Q: The target is a DUF4440 domain-containing protein from Bacillales: MSNQEDLKAIGTLFARLNDAWNKGDGEAYGNCFTEDADYVTFLGQHLKGRKQIADVHQMLFNGPLKGSVLEYSSLSDLQPRFIAPDAAIVHAIGEVRLAEQAYDPNDRGSINTNVVVKQKGEWKLTAFHNCRIQPMPQGKR

The starting nanobody, numbered sequentially: EVQLVESGGGLVQAGGSLRLSCVASGITGGFIFAAWYRQPPGNERDWVATIEGSTTRYADSVKGRFTVSRDNAKNTLYLQMNSLEPEDTATYYCWDFFYLIWGQGTLVTVSS

The two are predicted to dock like this:
């Protein structure tokens, strides 16, 4: 009955996450997550909880990520895999373009594995694990 | 235990130069993603410069005058500050984004 409603709601969730990044709003970014969410950065750092996710991202948005743009290439075609009626796994592919810097194809993208849950009628991320996509090493010759 | 210690601050005349250092202890792999921030007297901390991998970025107010670099054999992050202006007066802080830790800061005073 509502699997299509859940798919739309999950899509809206990731659109909110993307929008919060592009507005430089750490609180809005963190609010896409459950209070106890786990967030693993591309460096393997483990942020614990909505508040730390929000605070760390606000520091980045006020500094090195100021004016940056997150663009999910898969946003219009997320294909959640439901593992329970109220839980799904989502892979999202995106890249961050820094303000006023030339695009660097070796730093072009990330894939993240997410667990999303529905609690009290609302979908939120409860786990996020980021991996930067790296080109294959190319030896000389 | 991870600790960051800044040094190299002091009093300098406008137009002068200083080089700040931030030495890390208790880390492995050196500085991967790190930044300099500064706090002018009575104000909030402002971002100055970031190094991430081989990429550097700078706040508009310091671009062309400041250079961030590192020597990971010495676990040290540097900020070379040239053409200093009185508006650069602040306590300068080193920040590591992986360990989420600040140093204690080093004061830079630029006199006219």
């Amino acid at each position: 009955m509502s699997n299509q409603e859940d798919l739309k709601a999950i899509g809206t969730l990731f659109a909110r996450l993307n929008d919060a990044w592009n507005k430089g709003d750490g609180e809005a970014y963190g609010n896409c997550f459950t209070e106890d969410a786990d967030y693993v950065t591309f460096l393997g750092q483990h942020l614990k909880g909505r508040k730390q996710i929000a605070d760390v991202h606000q520091m980045l948005f006020n500094g090195p990520l100021k004016g940056s743009v997150l663009e999910y290439s898969s946003l219009s075609d997320l294909q959640p895999r439901f593992i329970a009626p109220d839980a799904a796994i989502v892979h999202a592919i995106g890249e961050v373009r820094l303000a006023e810097q030339a695009y660097d194809p070796n730093d072009r993208g990330s894939i993240n594995t997410n667990v999303v849950v529905k609690q009290k009628g609302e979908w939120k991320l409860t786990a996020f694990h980021n991996c930067r996509i790296q080109p294959m090493p190319q030896g000389k010759r | 235990e991870v600790q960051l210690v800044e040094s190299g601050g002091g009093l300098v005349q406008a137009g002068g130069s200083l080089r700040l250092s931030c030495v890390a202890s208790g880390i492995t792999g050196g500085f991967i993603f790190a930044a300099w921030y500064r706090q002018p007297p009575g104000n909030e901390r402002d971002w100055v410069a970031t190094i991430e991998g081989s990429t550097t970025r700078y706040a508009d107010s310091v671009k062309g005058r400041f250079t961030v670099s590192r020597d990971n054999a010495k676990n040290t992050l540097y900020l070379q500050m040239n053409s200093l202006e009185p508006e650069d007066t602040a306590t300068y802080y080193c920040w590591d984004f992986f360990y989420l830790i600040w140093g204690q800061g080093t004061l830079v005073t630029v006199s006219s």

A: Structures and outcomes here all come from computed predictions, with nothing measured in a lab.

Q: Binder Gly29 has no steady target contact, while Phe97 in CDR3 touches target Leu60 and Pro64 and makes a backbone hydrogen bond to Gln45. Do Gly29→His and Phe97→Trp together compromise binding?

A: No, they are a predicted improvement, and this variant becomes the parent. Trp97 keeps those contacts and adds target Met59, though binder Tyr37 loses a hydrogen bond and Leu100 a contact. His29 has no steady partner, so the larger ring may be responsible, but neither substitution is tested alone.

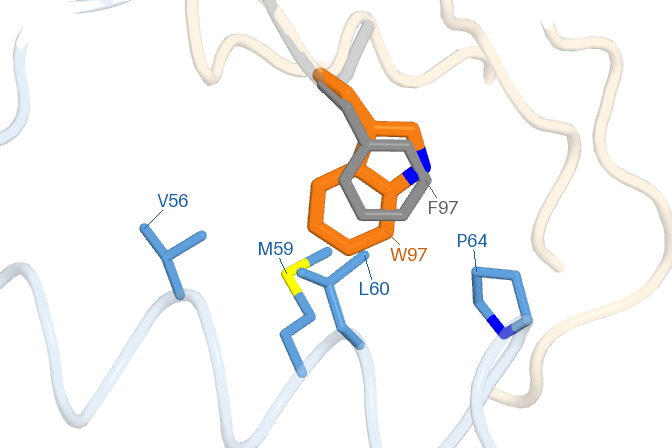
Phe97→Trp, old side chain gray and new orange, with target Val56, Met59, Leu60 and Pro64 in blue. Dashes in these pictures mark polar contacts in a single prediction; only those that persist from model to model count as bonds in the text.

Q: In this parent, Thr56 in CDR2 has no steady contact. Tell me if Thr56→Ala compromises binding.

A: It doesn't; predicted binding strengthens, and Ala56 is kept. Alanine makes no steady contact either, so the contacts don't explain the gain.

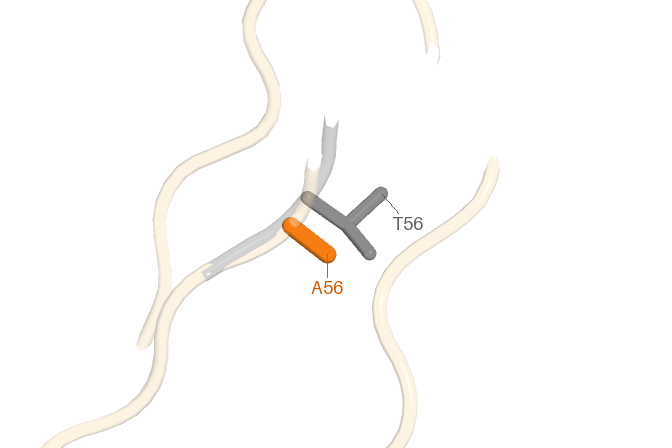
Thr56→Ala, with no target residue close enough to draw.

Q: Phe33 in CDR1 rests against target Leu43 and Leu60. Does Phe33→Ile weaken or strengthen the association?

A: It weakens it greatly in the prediction, which no longer places the binder reliably. The two leucines may need a broad ring against them.

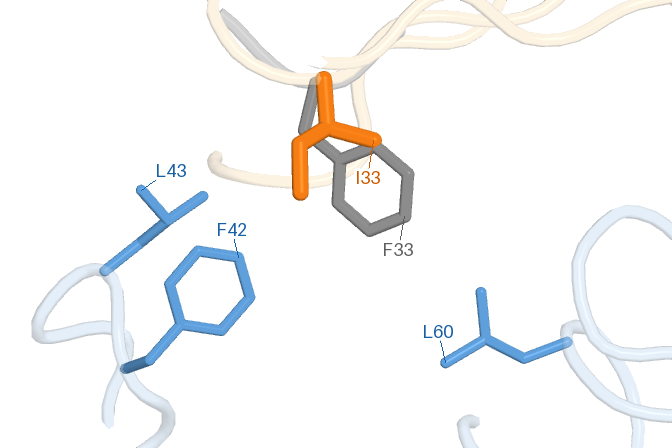
Phe33→Ile beside target Phe42, Leu43 and Leu60.

Q: Arg57 in CDR2 touches target Leu98 and hydrogen-bonds to the backbone of Pro64 and Ala99. Phe98 in CDR3 touches target Leu43 and Gln45, with a backbone hydrogen bond to the latter. Is the binder worse after Arg57→Ser and Phe98→Trp?

A: Yes, it is predicted to bind far worse. Ser57 only grazes target Pro64, while Trp98 keeps the old contacts and adds target Gly44. Losing arginine's reach is a plausible cause, but the tryptophan could also contribute.

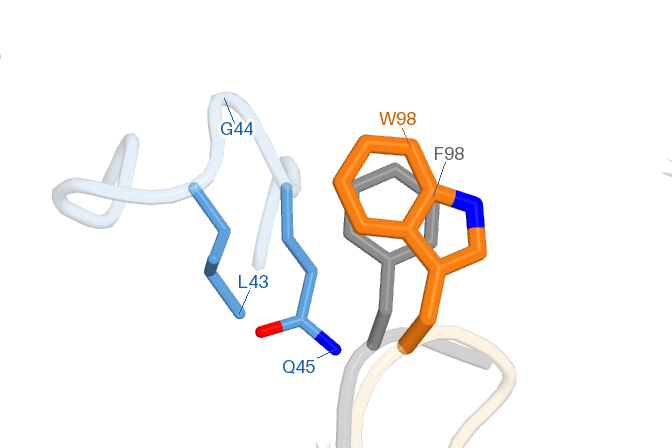
Phe98→Trp beside target Leu43, Gly44 and Gln45.

Q: Is Phe98→Tyr, at that same contact with target Leu43 and Gln45, bad news for binding?

A: Neither good nor bad, by the prediction, so Phe98 stays. Tyrosine makes the same contacts, suggesting that the ring does the work and the hydroxyl adds little.

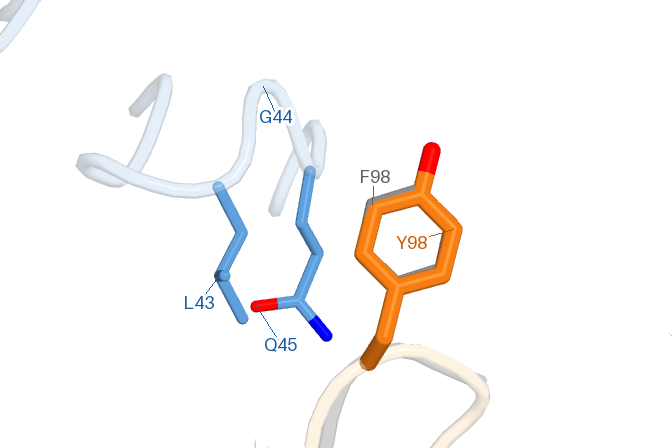
Phe98→Tyr beside target Leu43, Gly44 and Gln45.

Q: True or false: with Phe33→Pro replacing the ring against target Leu43 and Leu60, the variant binds less tightly than the parent.

A: True, predicted binding is far weaker, and no reliable arrangement emerges. Proline removes the aromatic surface and may also distort the backbone.

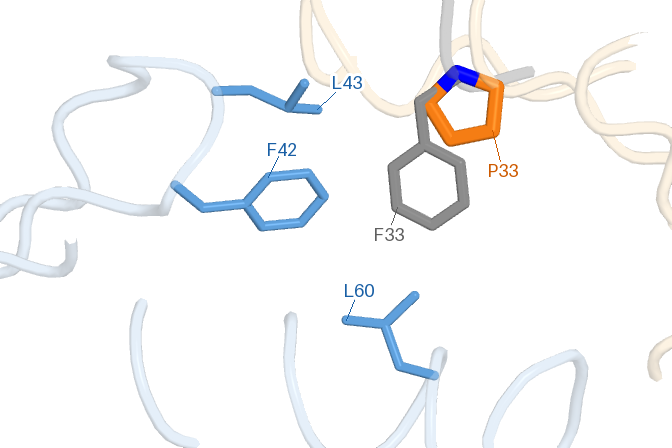
Phe33→Pro beside target Phe42, Leu43 and Leu60.

Q: Binder Arg57 still touches target Leu98 and hydrogen-bonds to the target backbone. Does Arg57→Leu compromise binding?

A: No, it's a computed improvement, and it enters the parent. Leu57 gives up the hydrogen bonds but lies against target Pro64 and Leu98, a nonpolar patch that probably suits it better than a charged residue.

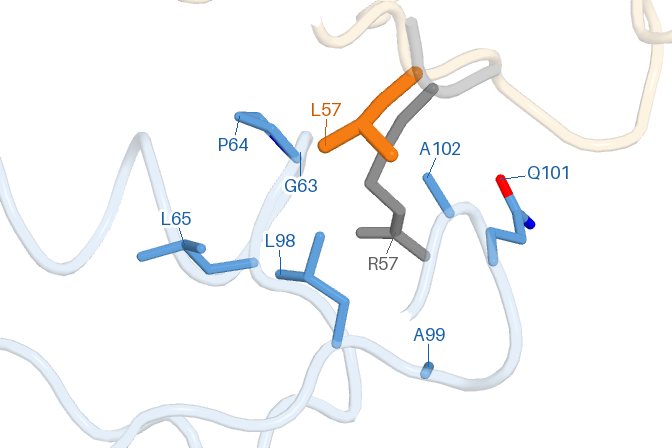
Arg57→Leu with nearby target residues including Pro64, Leu98 and Ala99.

Q: Tyr99 in CDR3 has no steady target partner. Tell me if Tyr99→His compromises binding.

A: No, predicted binding is about the same, and Tyr99 stays. Histidine also finds no partner, which probably explains the indifference.

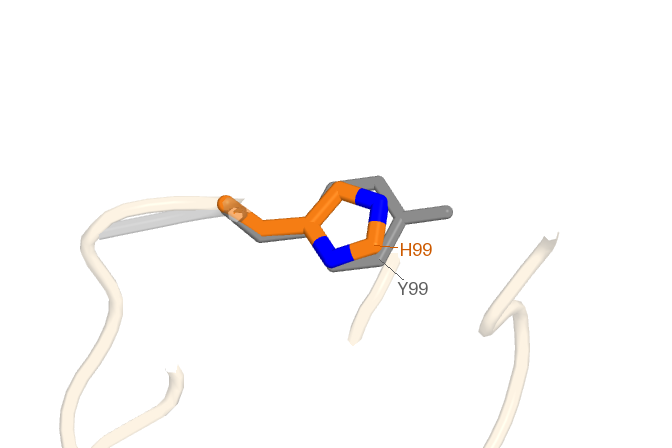
Tyr99→His, with no target residue close enough to draw.

Q: Binder Phe33 meets target Leu43 and Leu60, and Thr50 in CDR2 meets target Pro64. Does combining Phe33→Ile with Thr50→Trp weaken or strengthen the association?

A: It sharply weakens the modelled association. Ile33 touches target Phe42 and Leu43, and Trp50 covers target Leu60 and Pro64, but binder Trp97 loses its hold on target Met59 and Pro64. Added bulk nearby apparently cannot replace Phe33, and may crowd Trp97.

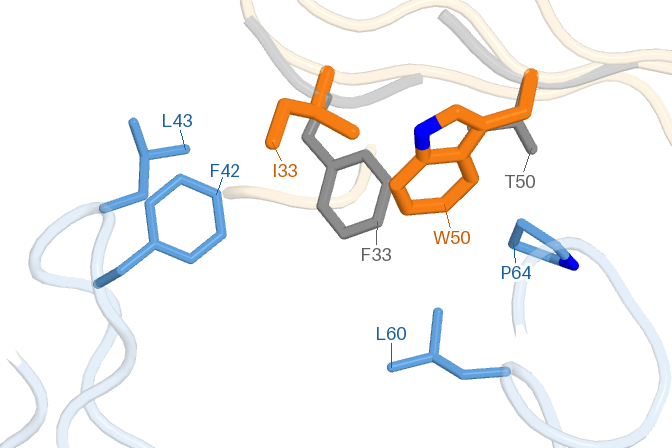
Phe33→Ile and Thr50→Trp beside target Phe42, Leu43, Leu60 and Pro64.

Q: Phe31 in CDR1 makes no lasting target contact. Is the binder worse after Phe31→Leu?

A: No, it is expected to bind about the same, and Phe31 stays. Leucine makes no lasting contact either, so this ring seems dispensable.

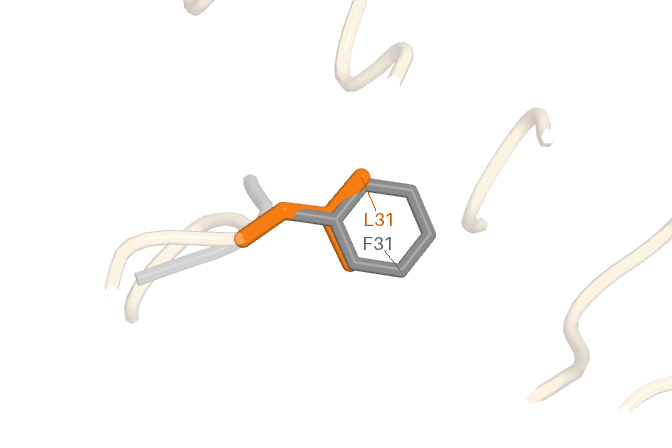
Phe31→Leu, with no target residue close enough to draw.

Q: Thr55 in CDR2 just brushes target Arg108. Is Thr55→Ile bad news?

A: Neither good nor bad in the prediction, so the parent stands. Isoleucine brushes the same arginine, probably too lightly to matter.

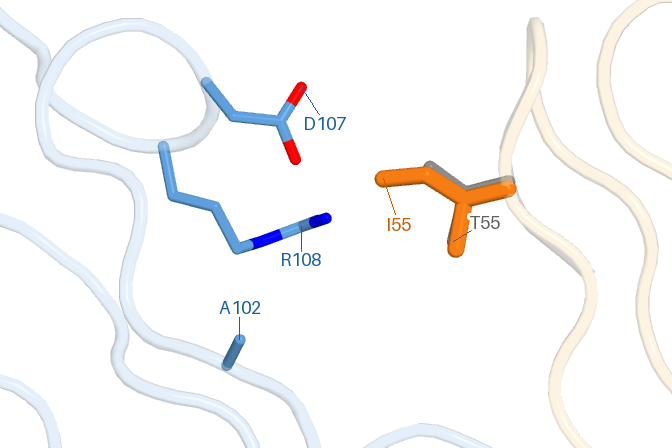
Thr55→Ile near target Ala102, Asp107 and Arg108.

Q: Leu100 in CDR3 sits against target Gln52 and Val56. True or false: the Leu100→Thr variant binds less tightly.

A: True, much less tightly, as modelled. Thr100 only skims target Gln45, and binder Tyr37 loses contact with target Met59. Threonine is probably too short and polar to cover this stretch of helix.

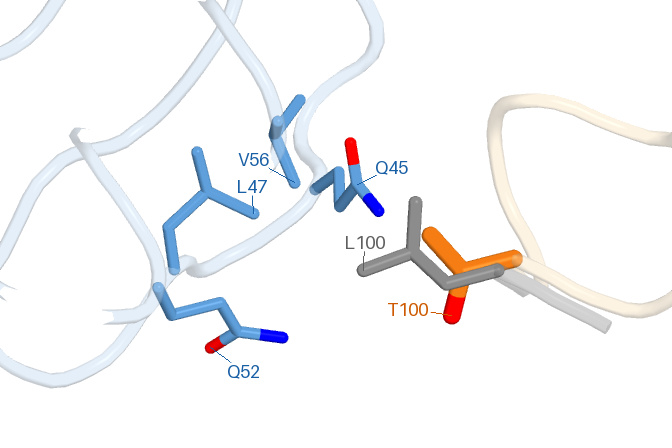
Leu100→Thr near target Gln45, Leu47, Gln52 and Val56.

Q: Binder Phe98 now lies along target Leu43, Gly44 and Gln45. Does Phe98→Val compromise binding?

A: Yes, predicted binding falls. The backbone hydrogen bond to target Gln45 survives, but the packing goes. Since tyrosine is tolerated, this surface seems to favor a flat ring.

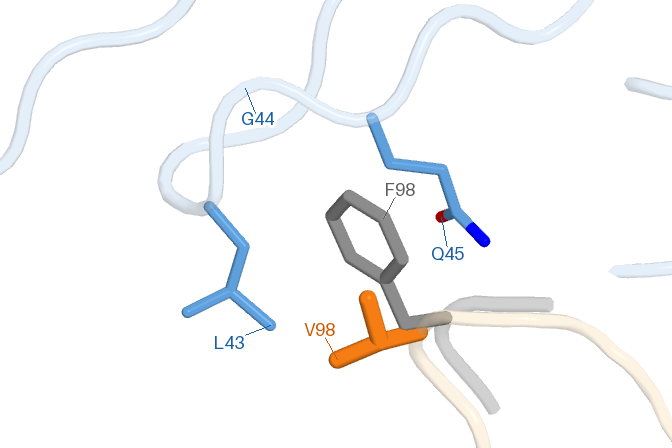
Phe98→Val beside target Leu43, Gly44 and Gln45.

Q: Binder Leu57 contacts target Pro64 and Leu98. Tell me if Leu57→Tyr compromises binding.

A: Yes, computed binding is compromised. Tyrosine keeps both contacts and adds a hydrogen bond to target Arg108, yet binder Tyr37 loses target Met59. The ring may shift the binder, though the contacts don't settle the cause.

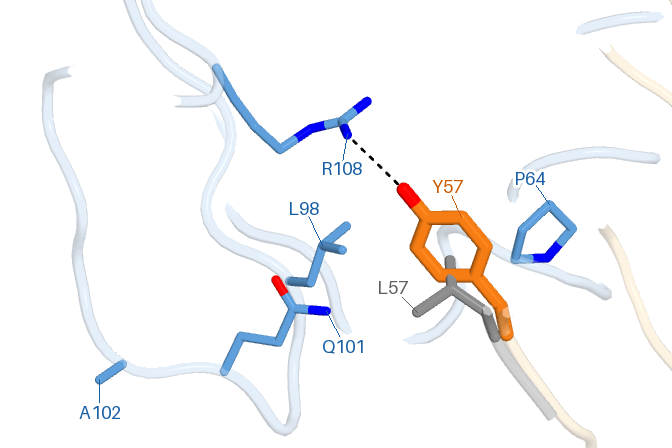
Leu57→Tyr with nearby target residues including Pro64, Leu98 and Arg108.

Q: Does Leu57→Thr, at the same patch of target Pro64 and Leu98, weaken or strengthen the association?

A: It weakens the predicted association. Thr57 scarcely reaches target Pro64, Leu98 and Gln101, and binder Leu100 loses target Gln52. Threonine probably leaves the patch underfilled.

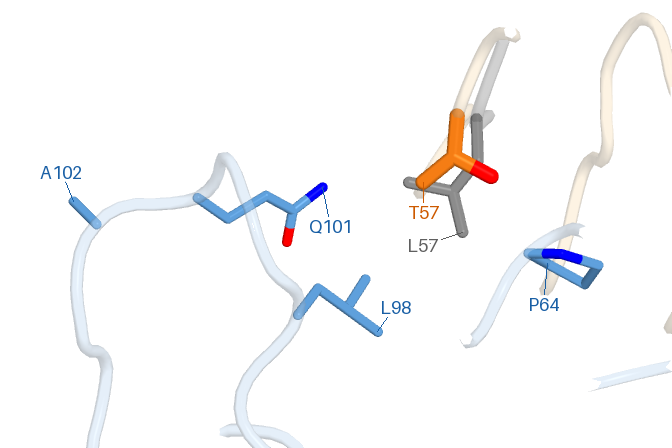
Leu57→Thr near target Pro64, Leu98, Gln101 and Ala102.

Q: Which design is best overall?

A: The one carrying Gly29→His, Thr56→Ala, Arg57→Leu and Phe97→Trp, with a confidently modelled interface and far better predicted binding than the start: EVQLVESGGGLVQAGGSLRLSCVASGITHGFIFAAWYRQPPGNERDWVATIEGSTALYADSVKGRFTVSRDNAKNTLYLQMNSLEPEDTATYYCWDWFYLIWGQGTLVTVSS

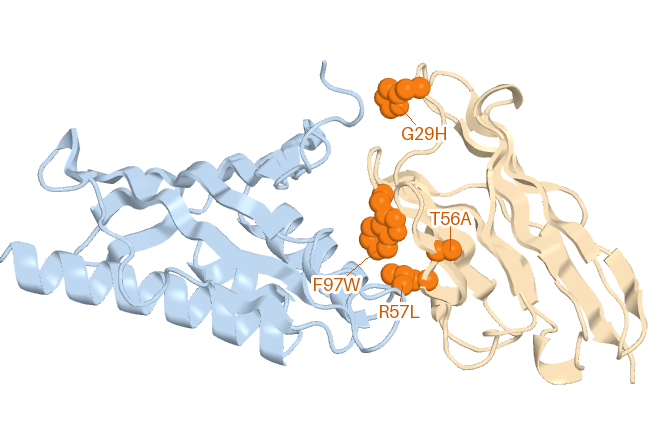
The final complex, target pale blue and binder pale orange, with side chains that differ from the start as orange spheres.

Q: What does this target want from a binder?

A: The predictions favor well-fitted nonpolar packing. That means aromatic rings at binder position 33, against target Leu43 and Leu60, and at 98, along target Leu43 to Gln45. It also means leucines at binder position 57, against target Pro64 and Leu98, and at 100, against target Gln52 and Val56.

Binder Trp97 spans target Met59, Leu60 and Pro64, though its benefit is seen only alongside binder His29. Backbone hydrogen bonds from binder positions 97 and 98 to target Gln45, and untested salt bridges from binder Glu52 to target Arg108 and Arg132, supply the polar contacts.

The predictions argue against removing the rings at binder positions 33 and 98, putting small polar residues at 57 or 100, or trading Leu57 for tyrosine, even for an extra hydrogen bond.